# Reading a nanobody interface, mutation by mutation

The target was a bacterial HTH arsR-type domain-containing protein, and the binder a 117-residue nanobody. All structures and binding outcomes here were computed rather than measured.

Target sequence: MPELDPIIHAPNRLRICAMLATSAELDFRLLKAQLDVSDSVLSKQLKALEDANYIEAKKRSYNGRPRTWVSLTDLGQLAFNNHVAALKSIINND

Starting design: QVQLVESGGGLVQAGGSLRLSCAASGITFSNYWMAWYRQDPGKQRALVARIDTLGSTYYDDSVKGRFTISRDNAKNTVHLQMNSLKPEDTAVYYCNAIDKDTGDRYWGQGTQVTVSS

Predicted complex (target, then binder):
């Protein structure tokens, strides 16, 4: 039985991983808006994921303004898939 | 109080081996994910290897096939066997513990590994 991932298993970090799993990259401002959280709350959640090597962040210009773009690493994608499998196991009583 | 104490670091020539150990106290060791991270000066800590409570392992691609993580729940220790060492493996290595139920994280003080060419 796969284990729940304690790094992903928090409300905002789970939502971040779910959003990133369906998109190649997402801008910090879009993540913030979708989660409806402050800059500091989002930064803390992203830091926890980055420390685990689950995401990477890149700075790129958009209309002359620096923007931070976030994506899952290969490890992050695998960890998220395993976590989803663990959740399904719990829900299905497997 | 939770304590993680690393040992086994040192200076070794390229191609050599080292075995790092991390002794844990103040936790129910079998309930923790254990990991090794390494840090170059001026850079962020990077995950090297991880072992969950079921013994399942992950390795960074740069060390796969050369490093082996293992745990001994009876002795509350995690180990990193490092073979075929390269100069780019030079770093401070940190033991990390994550409570699988709460997500609480703990770090050791680090042990220096230096690989000379």
């Amino acid at each position: 039985m796969p284990e729940l991932d304690p790094i992903i298993h928090a409300p905002n970090r789970l939502r971040i991983c779910a959003m990133l799993a369906t998109s190649a990259e997402l801008d910090f401002r879009l993540l913030k808006a979708q989660l409806d959280v402050s800059d500091s709350v989002l930064s803390k959640q992203l830091k926890a994921l980055e420390d685990a090597n689950y995401i990477e962040a890149k700075k790129r210009s958009y209309n002359g303004r620096p923007r931070t773009w976030v994506s899952l690493t290969d490890l992050g994608q695998l960890a998220f898939n395993n976590h989803v499998a663990a959740l399904k196991s719990i829900i299905n009583n497997d | 109080q939770v304590q993680l104490v690393e040992s086994g670091g040192g200076l070794v020539q390229a191609g050599g081996s080292l075995r790092l150990s991390c002794a844990a106290s103040g936790i129910t060791f079998s309930n923790y994910w254990m990991a090794w991270y390494r840090q170059d000066p001026g850079k962020q800590r990077a995950l090297v290897a991880r072992i969950d409570t079921l013994g399942s392992t992950y390795y960074d691609d740069s060390v796969k096939g050369r490093f082996t993580i293992s745990r001994d729940n009876a002795k509350n220790t995690v180990h990193l066997q490092m073979n075929s060492l390269k100069p780019e493996d030079t770093a401070v290595y940190y033991c990390n513990a994550i409570d699988k139920d709460t997500g609480d994280r703990y770090w050791g003080q680090g042990t220096q590994v230096t690989v000379s060419s």

Residues are numbered sequentially along each chain, not by an antibody scheme.

The starting design sat across the target's N-terminal loop and the region around residues 51 to 54. Trp33, in CDR1, hydrogen-bonded to target Glu3 and packed against Glu3, Asp5 and Pro6. In CDR2, Thr53 also bonded to Glu3, Asp52 lay near that like charge, Arg50 bonded to target Tyr54, and Tyr58 rested on target Leu75. Ile98, in CDR3, covered target Pro6 and Ile7. From the framework, Tyr37 bonded to the backbone of target Asp51, and Leu47 touched target Asn53.

## 1. Position 99

Glycine in place of the binder's Asp99 left computed binding about the same. Both residues only grazed target Pro6, so the CDR3 carboxylate apparently contributed little. The starting design was kept.

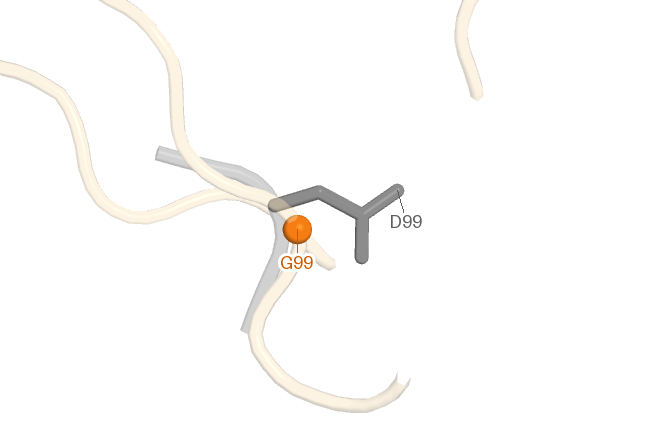
Glycine in place of Asp99, old residue gray and new orange; target residues, blue in these close-ups, are too distant to appear here. Each close-up shows one of several predicted models, with close polar atoms joined by dashes; the description keeps to bonds found in a majority of the models.

## 2. Position 54

With asparagine in place of Leu54 in CDR2, computed binding went down. Leucine had brushed target Met1 and Glu3, and the variant could not be placed reliably. Such light contacts do not explain the loss.

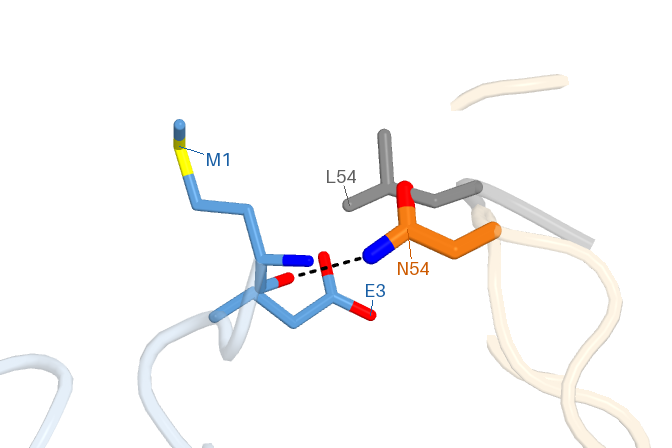
Asparagine in place of Leu54, with target Met1 and Glu3.

## 3. Position 53

Asparagine in place of the binder's Thr53 was expected to give a weaker binder. Threonine had held target Glu3 through both backbone and side chain, whereas the variant's pose was uncertain. Asparagine can also donate hydrogen bonds, so the precise placement of threonine's hydroxyl may matter.

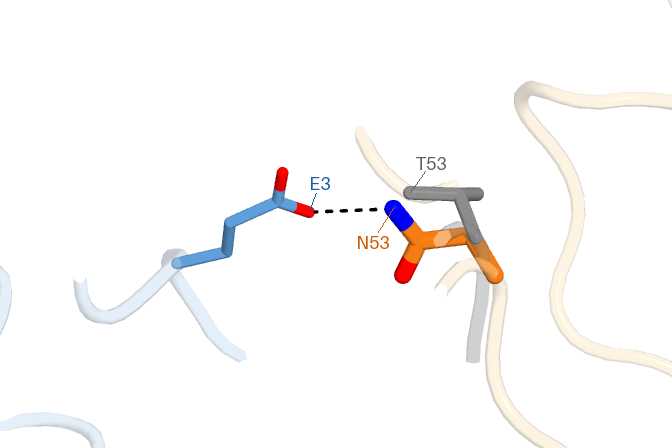
Asparagine in place of Thr53, with target Glu3.

## 4. Position 50

Leucine in place of the binder's Arg50 sent computed binding sharply down, and no dependable pose emerged. Leucine's side chain cannot reproduce the hydrogen bond to target Tyr54. Arginine's long reach and positive charge probably suit this acidic surface.

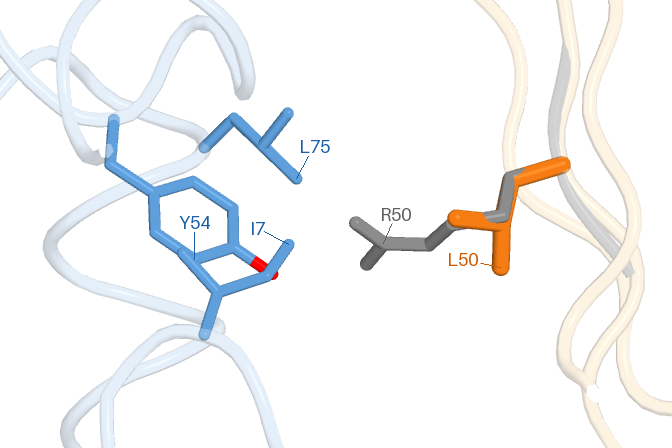
Leucine in place of Arg50, overlaid on the earlier pose, with target Ile7, Tyr54 and Leu75.

## 5. Positions 56 and 58

Asparagine in place of Ser56 and leucine in place of Tyr58, both in CDR2, raised computed binding. Serine had made no lasting contact, but the longer asparagine hydrogen-bonded to the backbone of target Met1. Leucine kept tyrosine's nonpolar contact with target Leu75.

Elsewhere, Trp33 gained packing against target Leu4 and Asp52 against target Glu3, while Tyr37 lost its bond to target Asp51. The credit cannot be divided between the mutations, and both entered the best design so far.

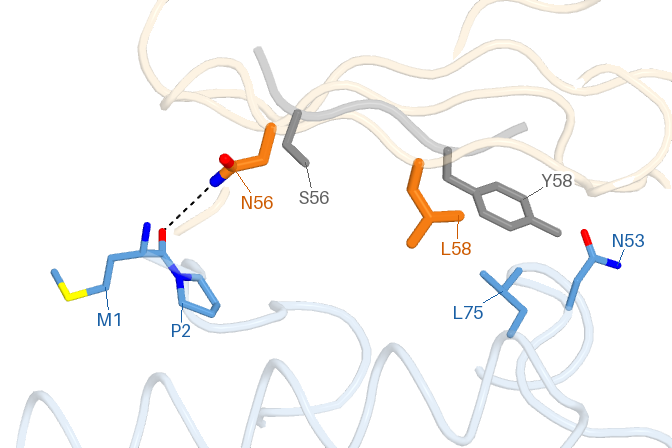
Asparagine in place of Ser56 and leucine in place of Tyr58, with target Met1, Pro2, Asn53 and Leu75.

## 6. Positions 33 and 54

A nanobody with tyrosine in place of Trp33 and valine in place of Leu54 was expected to be a much weaker binder. Tryptophan had bonded to target Glu3 and spanned Glu3 through Pro6, while leucine now packed against Glu3. The variant had no trustworthy pose. Smaller side chains may cover this loop poorly, though either mutation could be responsible.

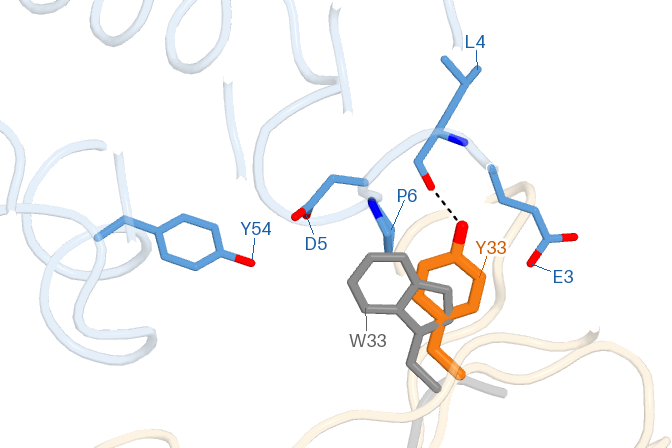
Tyrosine in place of Trp33, with target Glu3 through Pro6 and Tyr54.

## 7. Positions 50 and 103

Computed binding fell steeply with leucine in place of the binder's Arg50 and isoleucine in place of its Gly103. Arginine had bonded to target Tyr54, glycine in CDR3 had skimmed target Pro6, and the new pose was unresolved. Leucine at 50 had been costly alone, so this says little about isoleucine.

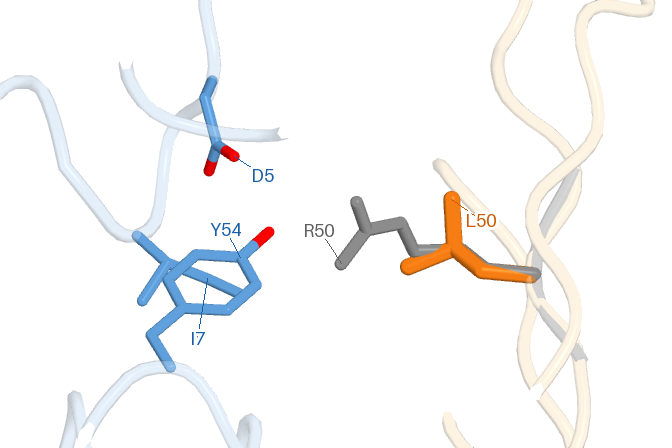
Leucine in place of Arg50, overlaid on the earlier pose, with target Asp5, Ile7 and Tyr54.

## 8. Positions 50 and 53

Tyrosine in place of Arg50, with histidine in place of Thr53, was expected to make a far weaker binder. These CDR2 positions had supplied hydrogen bonds to target Tyr54 and Glu3, and the variant lacked a convincing pose. Both rings can hydrogen-bond, but their shapes may not fit; their separate effects are unknown.

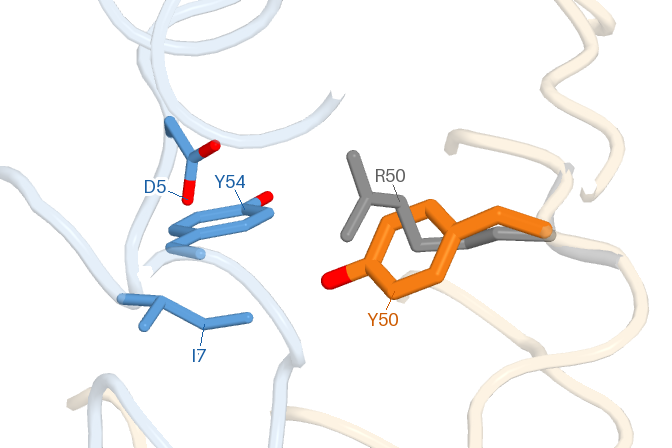
Tyrosine in place of Arg50, overlaid on the earlier pose, with target Asp5, Ile7 and Tyr54.

## 9. Positions 53 and 105

With asparagine in place of the binder's Thr53 and leucine in place of its Arg105, computed binding dropped heavily and the pose became unreliable. Threonine had bonded to and packed against target Glu3, while arginine in CDR3 only brushed target Ala48 and Asp51. Asparagine had already hurt alone, leaving leucine's role unclear.

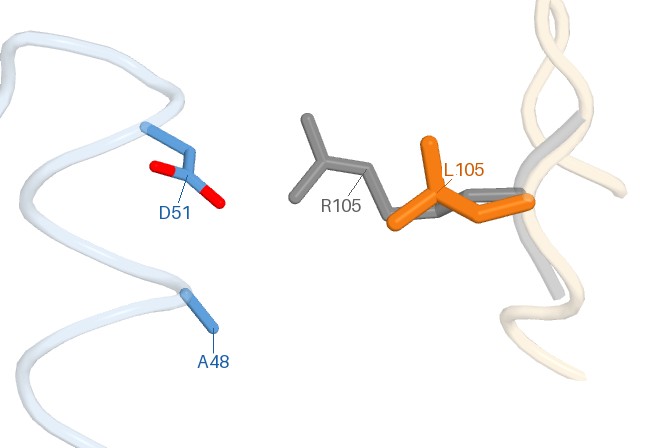
Leucine in place of Arg105, overlaid on the earlier pose, with target Ala48 and Asp51.

## 10. Position 56

Valine in place of the binder's Asn56 lowered computed binding. The hydrogen bond to the backbone of target Met1 disappeared, valine found no stable contact, and Trp33 stopped packing against target Glu3. This suggests that the amide helps secure the target's N-terminus.

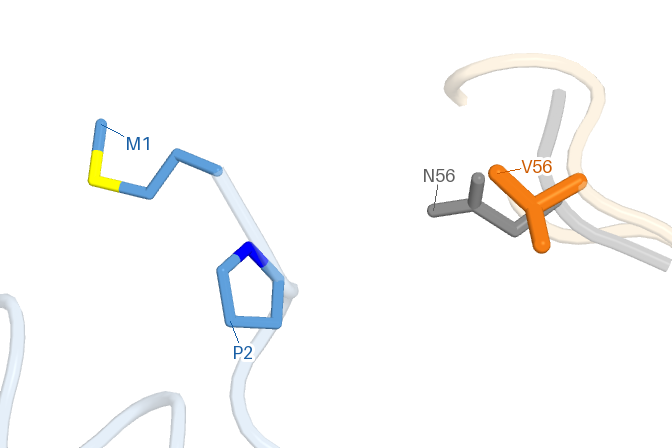
Valine in place of Asn56, with target Met1 and Pro2.

## 11. Position 105

Methionine in place of Arg105 was expected to give a stronger binder. Arginine had hardly reached target Ala48 and Asp51, whereas methionine packed against target Ile7. A flexible, nonpolar side chain plausibly suits that hydrophobic residue. Met105 joined the best design so far.

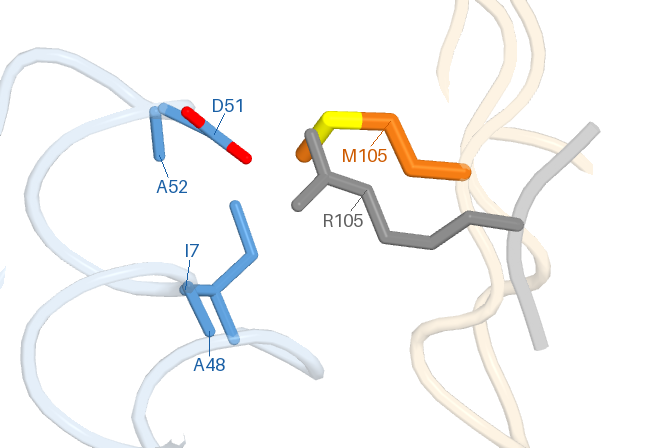
Methionine in place of Arg105, with target Ile7, Ala48, Asp51 and Ala52.

## 12. Positions 50 and 103

Tyrosine in place of the binder's Arg50 and glutamate in place of its Gly103 brought computed binding far down. No credible pose replaced the one in which arginine bonded to target Tyr54 and glycine grazed target Pro6. Trading away a positive charge while adding a negative one may be unfavorable near the acidic loop, but neither mutation was tested alone.

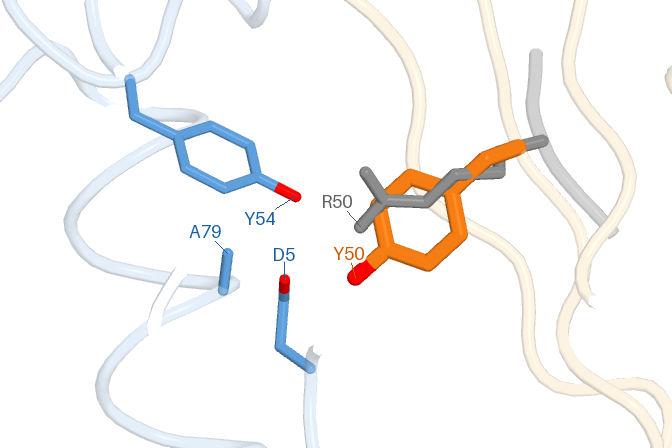
Tyrosine in place of Arg50, with target Asp5, Tyr54 and Ala79.

## 13. Position 103

With valine in place of Gly103, the nanobody was expected to be a much weaker binder. Yet valine packed against target Pro6 and Ile7, where glycine had made only a glancing contact. Binder Asp52 also gained a bond to the backbone of target Glu3, although Leu47 lost its backbone bond to target Asn53. The contacts hardly explain so large a loss; CDR3 may need glycine's backbone freedom.

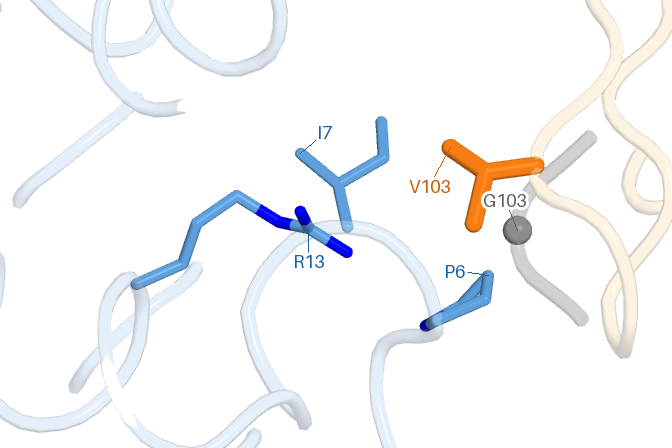
Valine in place of Gly103, with target Pro6, Ile7 and Arg13.

## 14. Position 53

Isoleucine in place of the binder's Thr53 cut computed binding severely. Packing and the backbone bond to target Glu3 survived, but the side-chain hydrogen bond did not. Both residues are beta-branched, which points to the missing hydroxyl as the likely cause.

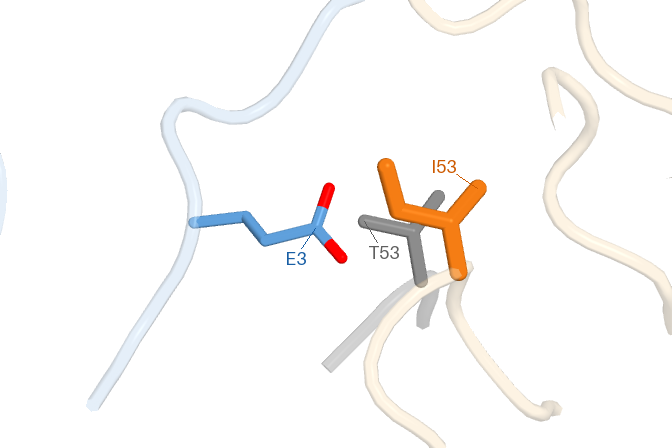
Isoleucine in place of Thr53, with target Glu3.

## 15. Positions 33 and 58

Glutamate in place of Trp33 and threonine in place of Leu58 were together expected to yield a far weaker binder, with no well-defined pose. Tryptophan had covered target Glu3 through Pro6, and leucine had contacted target Leu75 and Leu78. Glutamate might repel the acidic loop and threonine offers less nonpolar surface, but the effects cannot be separated.

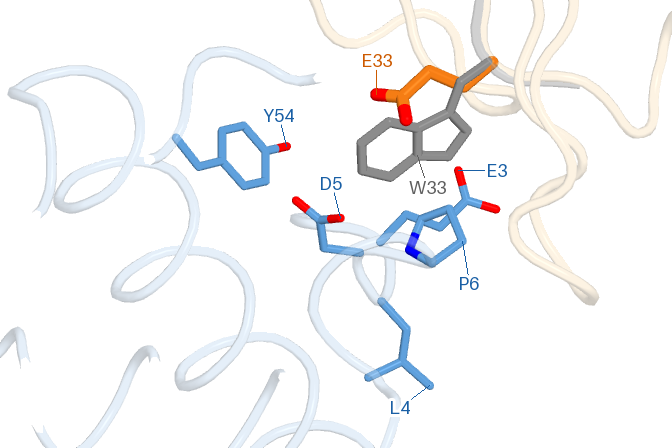
Glutamate in place of Trp33, overlaid on the earlier pose, with target Glu3 through Pro6 and Tyr54.

## 16. Position 99

Computed binding went up with proline in place of the binder's Asp99. Proline, like aspartate, only skimmed target Pro6, and Tyr37 lost a bond to the backbone of target Ala52, so contacts do not explain the gain. Because glycine had removed the same charge without benefit, proline may help by stiffening CDR3. It was carried into the best design so far.

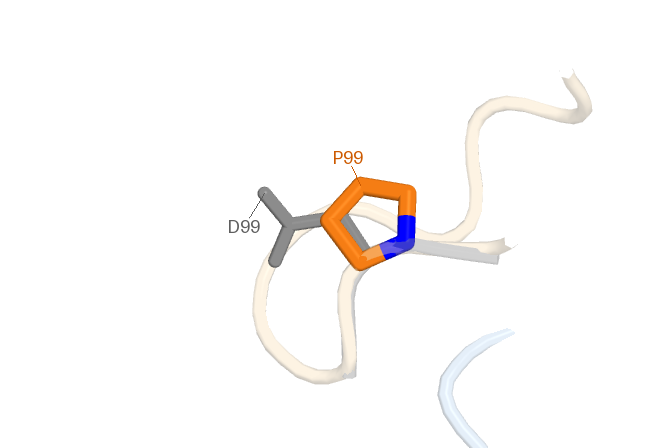
Proline in place of Asp99, with no target residue close enough to draw.

## 17. Position 102

Aspartate in place of Thr102 in CDR3 drove computed binding far down. Threonine had lightly touched target Pro6 and Arg13; aspartate held no contact, forming no salt bridge with that arginine. Trp33 gained packing against target Leu4, while framework Arg45 lost its backbone bond to target Asn53. The binder may have shifted, though the size of the loss is unexplained.

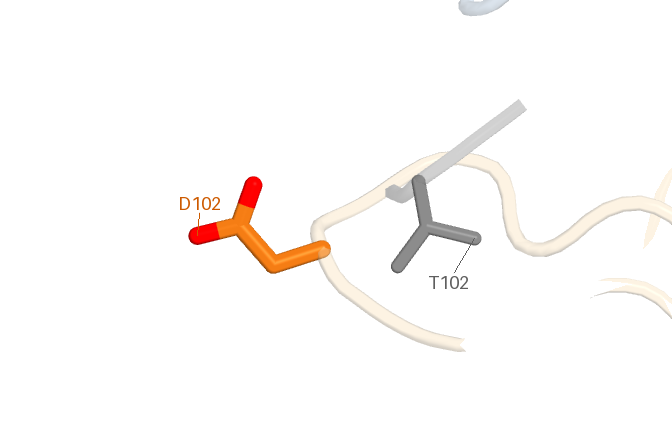
Aspartate in place of Thr102, with no target residue close enough to draw.

## 18. Position 53

Isoleucine in place of Thr53, now in the design carrying Pro99, was again expected to give a much weaker binder. Both hydrogen bonds to target Glu3 vanished, leaving only packing. Binder Leu54 also lost contact with Glu3, and Asn56 its bond to target Met1, suggesting that threonine steadies this stretch of CDR2.

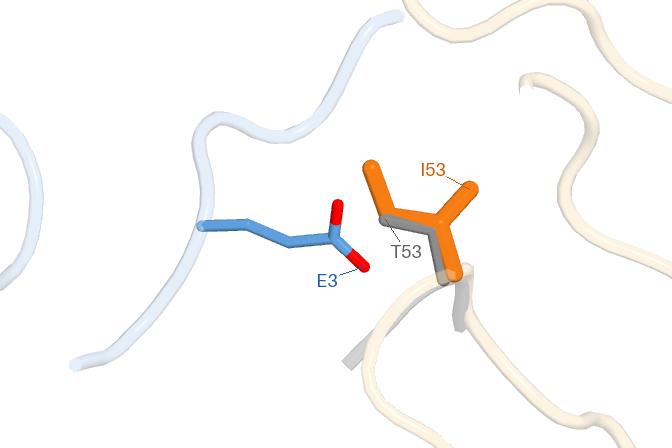
Isoleucine in place of Thr53, with target Glu3.

## What this target wants from a binder

The best design overall came from trial 16 and carried Asn56, Leu58, Pro99 and Met105. It was expected to be a much stronger binder than the starting design, and its interface was predicted with confidence.

Final design: QVQLVESGGGLVQAGGSLRLSCAASGITFSNYWMAWYRQDPGKQRALVARIDTLGNTLYDDSVKGRFTISRDNAKNTVHLQMNSLKPEDTAVYYCNAIPKDTGDMYWGQGTQVTVSS

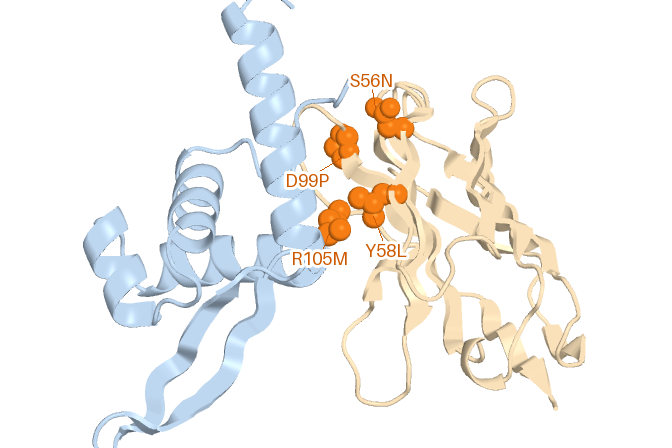
The final complex, target pale blue and binder pale orange, with side chains that differ from the start as orange spheres.

The predictions favor well-placed hydrogen-bond donors in CDR2: Thr53's short hydroxyl for target Glu3, Asn56's amide for the backbone of target Met1, and Arg50's long, charged side chain for target Tyr54. They also favor keeping the broad ring of Trp33 over target Glu3, Asp5 and Pro6, although it was never changed alone.

Nonpolar side chains supported these anchors. Leu54 lay against target Glu3, Leu58 against target Leu75 and Leu78, and Ile98 against target Pro6 and Ile7. Met105 ended up on target Asp51 and Ala52, so its exact partner is less certain. Framework Gln44 bonded to the backbone of target Glu50, and the backbones of Arg45 and Leu47 to target Asn53.

In CDR3, the predictions favor rigid proline at 99 and tiny glycine at 103. They argue against replacing Arg50 or Thr53, and against asparagine at 54, valine at 56 or 103, and aspartate at 102. Extra contacts alone did not guarantee better computed binding.